Reading a nanobody interface one substitution at a time

A phenylalanine projects from a beta strand of the target, an amino acid-binding protein from Spirochaetota. With a tyrosine and an isoleucine, it forms a hydrophobic patch among polar and charged residues. Nothing here was measured in an experiment: structures and binding effects alike are computational predictions.

Target sequence: MTIKELSIFVQNKKGKLAAISRLMGENEINIRAFNMQDTAEGYGIFRLIVDYTEKAREILQANHFTVSETEVAALALPDKPNALYNLLNLFAENGLNVEYIYAGANSVVMIKLDDPNKAGQILQKEGLPLINNTLKI

Starting nanobody: QVQLQESGGGLVQPGGSLRLSCAASGDTSNILAMGWYRQSPGKQRELVATIPSDGSTFHVYSVKGRFTISRENAKNAWYLQMNSLKPEDTGVYYCHALFPTGRKSWGQGTQVTVSS

The two are predicted to dock like this:
């Protein structure tokens, strides 16, 4: 069980992240979480979790941004010591590699795992506190 | 997995032209952007041009106006048209695919030599 993440191709140009953020706000779209991955080849991937994903994708495409959708797990971490360790250790013990992870609001983490089928089975089997609606982040 | 195969390299005189081709096979449905890179003798690999999945293009300053990146969706193919070639364009040219996860695929490279 996953949520949709927007993956935006960004060449290393001044003001592009600000422009993307401005477009979301001008269209009444709230950014729930974000991440910027620099690929070291002169471009990067700006990742967004937003409240209205399809609307956001259409707006970005109309403004000439290249956007793809990626599915990620969203998990509410307990507000206590070792919460992140216990989660990451579960993945390590099950042979899952974390391709990337980042935090959003309200102690929610977004996680991309390297084996989607196995990841889905383990996440569901373990009864993890999955979030399946971006409005709840 | 995506496999990329370059072709079209060779020996050409200064001022000449070459057209490089990159054929993609495997699961190409999720490619975020394609690019061409080159590695000149004794130098680091550098970006030449990119074409994201929406079809917009970017060319680095040193090749702008001389090189043109393009794509042909029906064939899962990407091209680099290289005109007005100079000796400093000599190098191995690599096709490159970027995925939304940040993973990358590279071709094996094709040699371009610009020499009289």
């Amino acid at each position: 069980m996953t949520i949709k993440e927007l993956s935006i191709f960004v060449q290393n140009k001044k003001g592009k992240l600000a422009a993307i953020s401005r477009l979301m706000g001008e269209n009444e779209i709230n950014i729930r979480a974000f991440n910027m991955q620099d690929t070291a080849e002169g471009y990067g991937i700006f990742r967004l979790i937003v409240d209205y994903t399809e609307k956001a994708r259409e707006i970005l495409q109309a403004n000439h941004f290249t956007v793809s959708e990626t599915e990620v797990a969203a998990l509410a971490l307990p507000d206590k010591p070792n919460a992140l360790y216990n989660l990451l250790n579960l993945f390590a013990e099950n042979g899952l590699n974390v391709e990337y992870i980042y935090a959003g609001a309200n102690s929610v983490v977004m996680i991309k795992l390297d084996d989607p089928n196995k990841a889905g089975q383990i996440l569901q089997k373990e009864g993890l506190p999955l979030i399946n609606n971006t409005l709840k982040i | 997995q995506v496999q990329l195969q370059e072709s079209g390299g060779g020996l050409v005189q200064p001022g000449g032209s070459l057209r490089l081709s990159c054929a993609a096979s495997g699961d190409t449905s999720n490619i975020l952007a394609m690019g061409w890179y080159r590695q000149s003798p004794g130098k680091q690999r550098e970006l030449v041009a990119t074409i994201p999945s929406d079809g917009s293009t970017f060319h680095v300053y040193s090749v702008k106006g001389r090189f043109t990146i393009s794509r042909e969706n029906a064939k899962n193919a990407w091209y680099l048209q290289m005109n007005s070639l100079k000796p400093e364009d000599t190098g191995v040219y690599y096709c490159h695919a970027l995925f939304p996860t940040g993973r990358k695929s590279w071709g094996q490279g094709t040699q371009v030599t610009v020499s009289s």

Numbering is sequential along each chain, not by an antibody scheme. At the start, binder L32, A33, P52 and L98 cover the patch of target F9, Y43 and I45, while binder R103 and K104 pair with target E99 and E41. Each trial makes one substitution in the parent, the best binder so far.

What does R103→H do in CDR3?

Prediction: The variant ranks about level with the parent, which is kept. Arginine forms a salt bridge with target E99, whereas the shorter, mostly neutral histidine finds no lasting partner. The bridge therefore seems to contribute little.

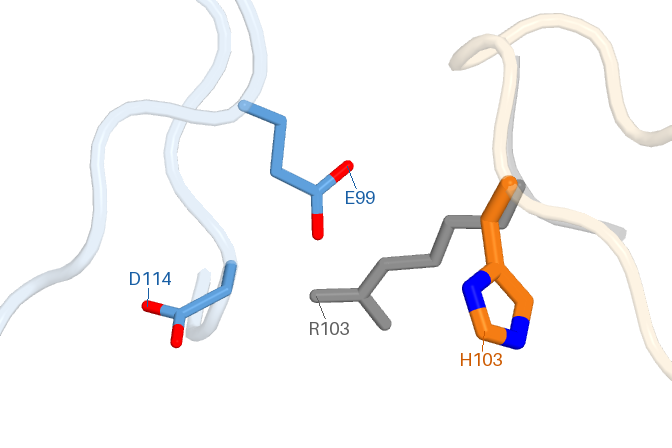
R103→H with target E99 and D114, showing the old side chain in gray, the new one in orange and target residues in blue. In every panel, a dashed line is a polar contact in that particular model; the text follows the consensus of the predictions, so the two can differ.

How does the neighboring G102→Q fare?

Prediction: It scores below the parent and is dropped. Glycine only grazes target Q37, I45 and R47, and with glutamine the binder cannot be placed reliably. The loop may need glycine's flexibility or lack room for a long side chain.

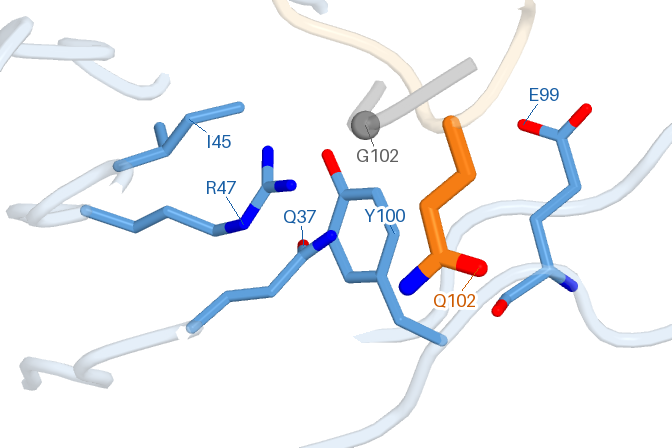
G102→Q with target Q37, I45, R47, E99 and Y100.

What follows from F58→R in CDR2?

Prediction: This substitution is predicted to boost binding, and the variant becomes the parent. Phenylalanine rests against target Q11, but arginine has no consistent contact in this model. Binder Y37 gains a hydrogen bond to target E41, and binder L47 meets target Y43. Hydrogen bonds from binder N30 to target S68 and binder T50 to target Q11 disappear. This exchange does not clearly explain the gain.

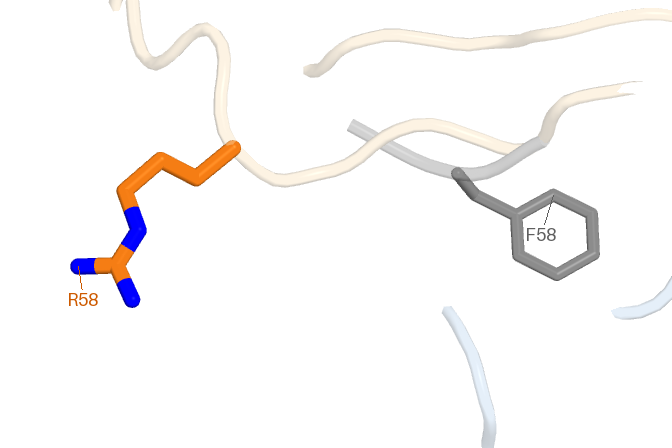
F58→R, with the old binder laid onto the new pose and no target residue near enough to draw.

What happens with L98→V in CDR3?

Prediction: The variant ranks far worse, so leucine stays. Leucine lies against target F9, Y43 and I45, while valine yields no dependable model of the complex. Both are hydrophobic, which suggests that leucine's reach and shape matter here.

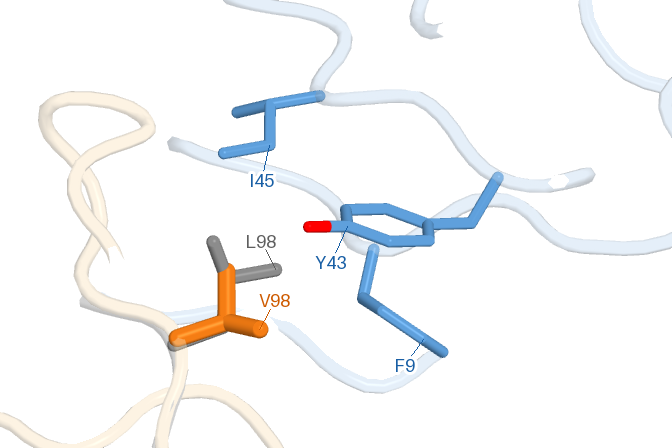
L98→V with target F9, Y43 and I45.

How does CDR2 respond to S53→P?

Prediction: The predicted effect is strongly negative, and serine is kept. Serine only brushes target T66, yet proline leaves the binding position uncertain. Lost contact explains little; proline's ring may force an unsuitable backbone shape on the loop.

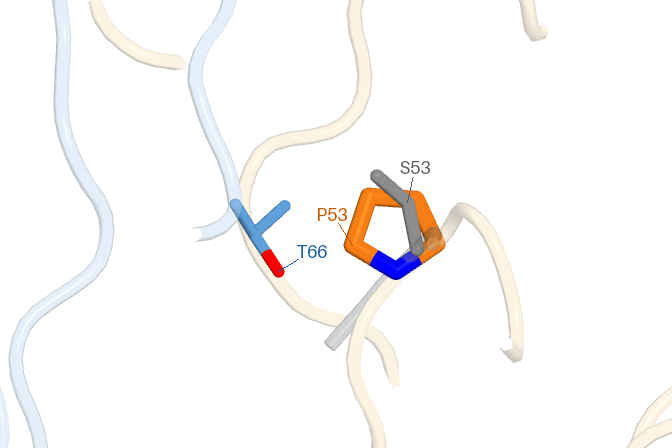
S53→P near target T66, with the variant laid onto the earlier design's pose.

What about P52→N, one position earlier?

Prediction: It scores far below the parent and is discarded. Proline sits against target F9 and T66, and the asparagine variant has no convincing placement. A polar amide may be costly to bury beside the aromatic ring.

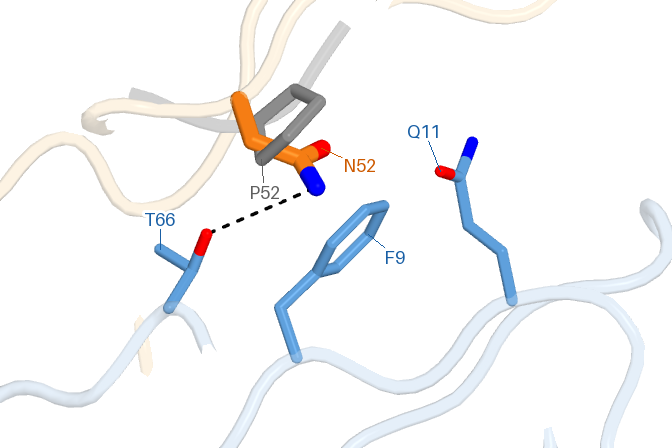
P52→N with target F9, Q11 and T66.

What is the effect of L32→Q in CDR1?

Prediction: The variant is expected to be a much weaker binder, and the parent stands. Leucine touches target F9 and I45; with glutamine, no trustworthy arrangement emerges. These nonpolar side chains offer an amide no hydrogen bonds, probably making its burial unfavorable.

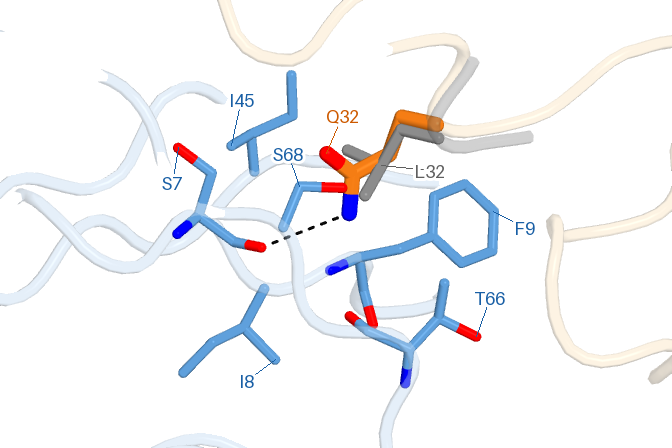
L32→Q with target S7, I8, F9, I45, T66 and S68.

How does L32→V compare with the parent?

Prediction: It ranks worse and is set aside. Valine keeps leucine's contact with target F9 but no longer reaches I45. Hydrophobic character alone appears insufficient when the side chain is too short to span both.

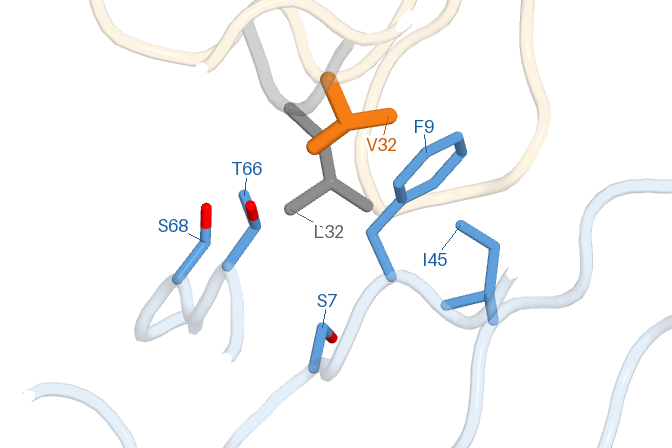
L32→V with target S7, F9, I45, T66 and S68.

What does L32→F do at the same position?

Prediction: It scores above the parent and is carried forward alongside R58. Phenylalanine retains target F9 and I45 and also reaches S7, I8, T66, V67 and S68. The broad ring plausibly covers this strand surface more fully than leucine does. Binder T50 regains its hydrogen bond to target Q11, and binder H96 touches and hydrogen-bonds to target Y43. Some contacts lapse, including the hydrogen bond from binder Y37 to target E41.

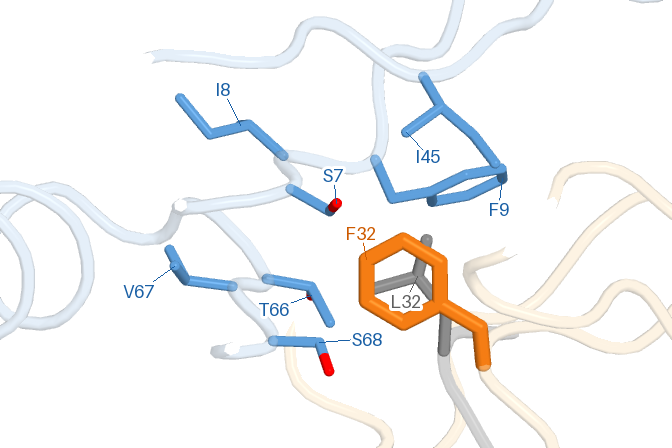
L32→F with target S7, I8, F9, I45, T66, V67 and S68.

What comes of D54→Q in CDR2?

Prediction: The substitution is predicted to diminish binding and is not kept. Aspartate both hydrogen-bonds to target T66 and nestles against it, whereas glutamine has only a backbone hydrogen bond there. Binder T50 loses its bond to target Q11, although binder Y37 bonds to target E41 again and binder S56 meets target H64. The longer side chain may fit less snugly.

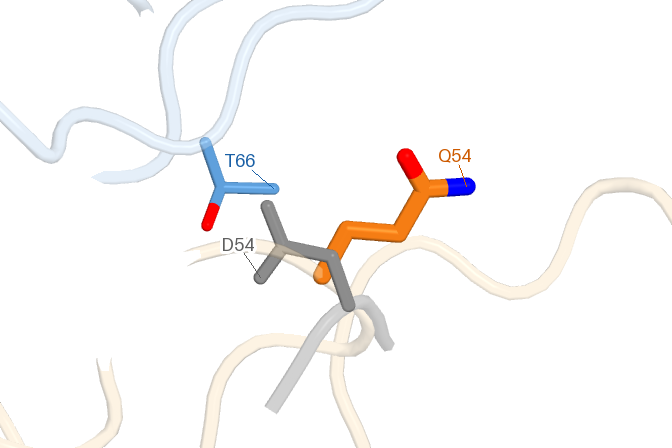
D54→Q with target T66.

And D54→E, which keeps the negative charge?

Prediction: This variant ranks far worse, so aspartate remains. In place of aspartate's close fit against target T66, glutamate gives a complex too uncertain to interpret. Both replacements are longer than aspartate, suggesting that length matters and that charge cannot make up for it.

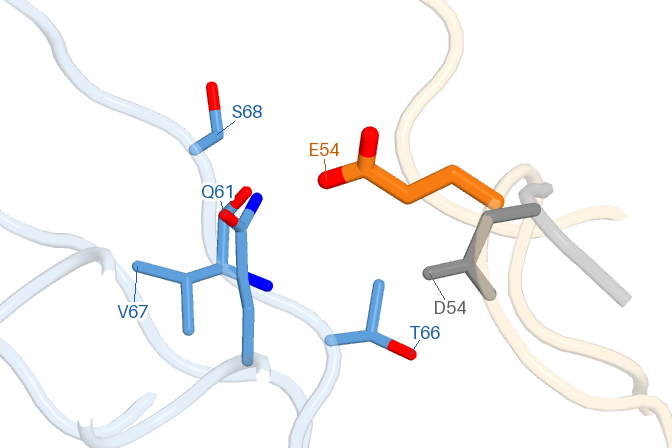
D54→E with target Q61, T66, V67 and S68.

How does P52→A fare in CDR2?

Prediction: The predicted effect is positive, and A52 joins F32 and R58 in the parent. Proline contacts target F9 and T66; alanine contacts F9 and Q11 as the binder shifts position. Hydrogen bonds return between binder N30 and target S68 and between binder Y37 and target E41, and binder A33 settles against target Y43. Binder F32 gives up target I8 and V67, and binder L47 leaves Y43. Given the asparagine result, a small nonpolar residue seems to suit this spot, and alanine may let the loop settle differently.

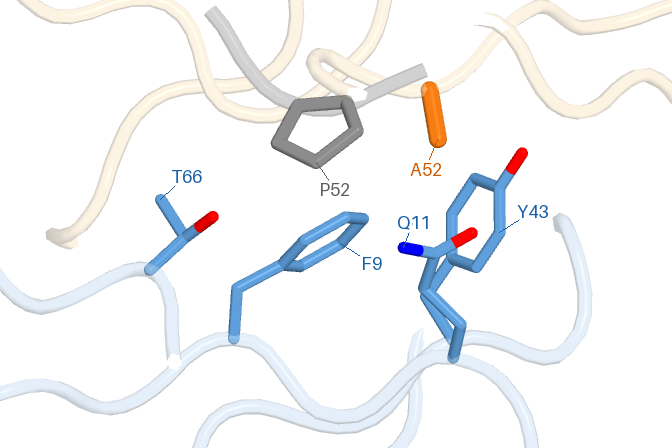
P52→A with target F9, Q11, Y43 and T66.

What does the charge reversal R58→E do?

Prediction: It scores far below the parent, which is retained. In the parent's current pose, arginine hydrogen-bonds to the backbone of target Q11, E41 and G42 and leans on Y43. Glutamate merely touches Q11, and the contacts just gained by binder N30, A33 and Y37 are lost, though earlier ones at F32 and T50 return. A carboxylate cannot donate hydrogen bonds to backbone carbonyls and may also be repelled by target E41.

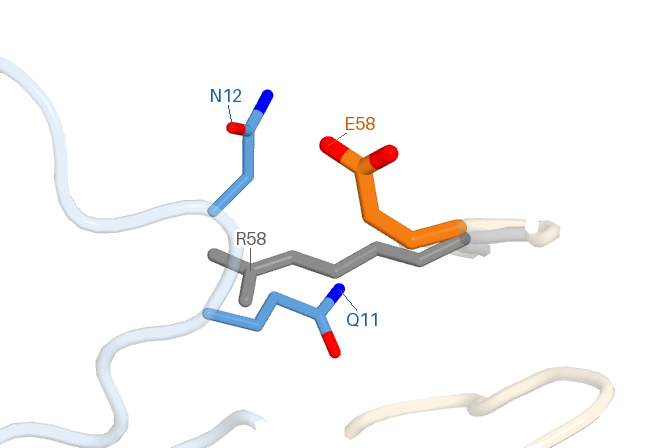
R58→E with target Q11 and N12, the old binder laid onto the new pose.

What happens next door with H59→V?

Prediction: The ranking is essentially unchanged, and the parent keeps histidine. Neither residue makes a lasting contact with the target, consistent with a side chain outside the interface.

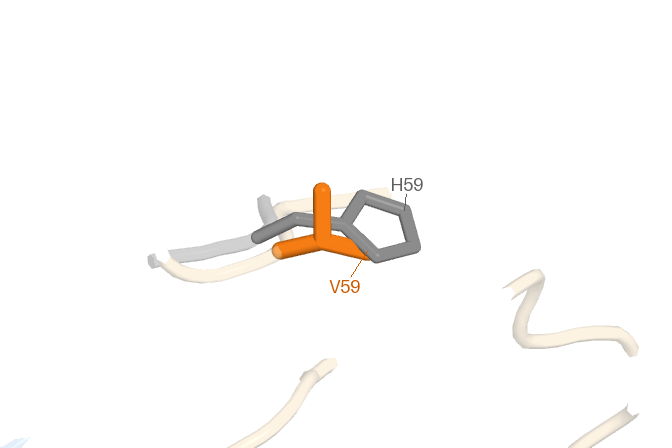
H59→V, with no target residue near enough to draw.

What is the effect of R58→L?

Prediction: A much weaker binder is expected, so arginine stays. Leucine lies against target Q11 and N12 but lacks arginine's backbone hydrogen bonds and its contact with Y43. Other contacts rearrange much as they do with glutamate. Since leucine is neutral, repulsion cannot explain both results; losing arginine's long, hydrogen-donating side chain is the likelier common cause.

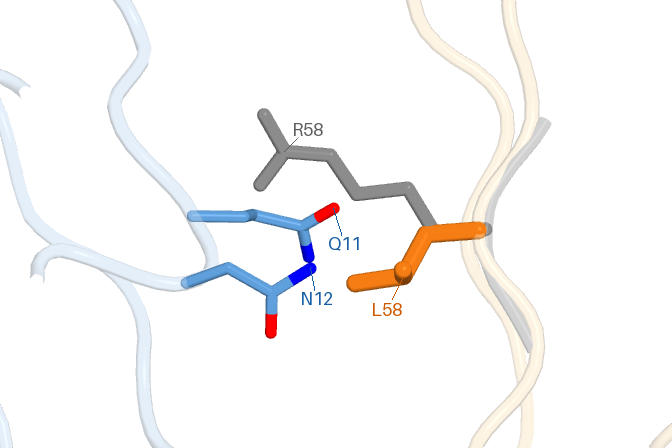
R58→L with target Q11 and N12, the old binder laid onto the new pose.

The best design overall carries L32→F, P52→A and F58→R. It ranks far better than the start, and its interface is predicted with moderate confidence.

Final nanobody: QVQLQESGGGLVQPGGSLRLSCAASGDTSNIFAMGWYRQSPGKQRELVATIASDGSTRHVYSVKGRFTISRENAKNAWYLQMNSLKPEDTGVYYCHALFPTGRKSWGQGTQVTVSS

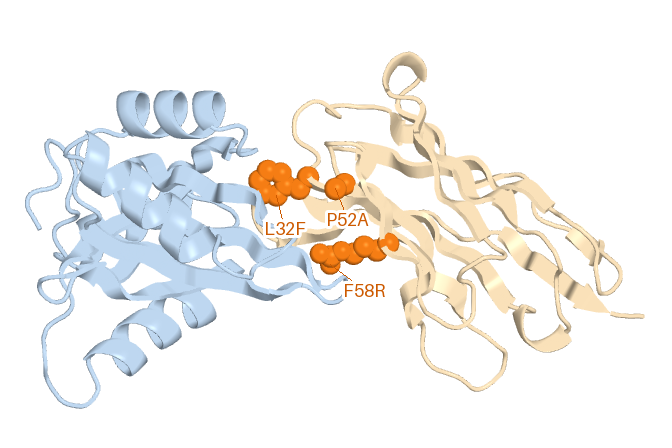
The final complex, with the target in pale blue, the binder in pale orange and the side chains that differ from the start as orange spheres.

What does this target want from a binder? The predictions favor nonpolar cover around target F9 and I45, with a broad aromatic ring at binder position 32 and a small alanine at 52. At binder position 58 they favor arginine, which in the final model reaches the backbone of target Q11, E41 and G42. They also favor keeping the binder's L98 and short D54, although both were tested before the pose shifted with A52 and end up contacting target T39 and Q11, respectively.

Binder positions 59 and 103 tolerate the substitutions tried. The predictions argue against polar amides at 32 or 52, valine at 32 or 98, longer side chains at 54, proline at 53, glutamine at 102, and acidic or hydrophobic replacements for arginine at 58.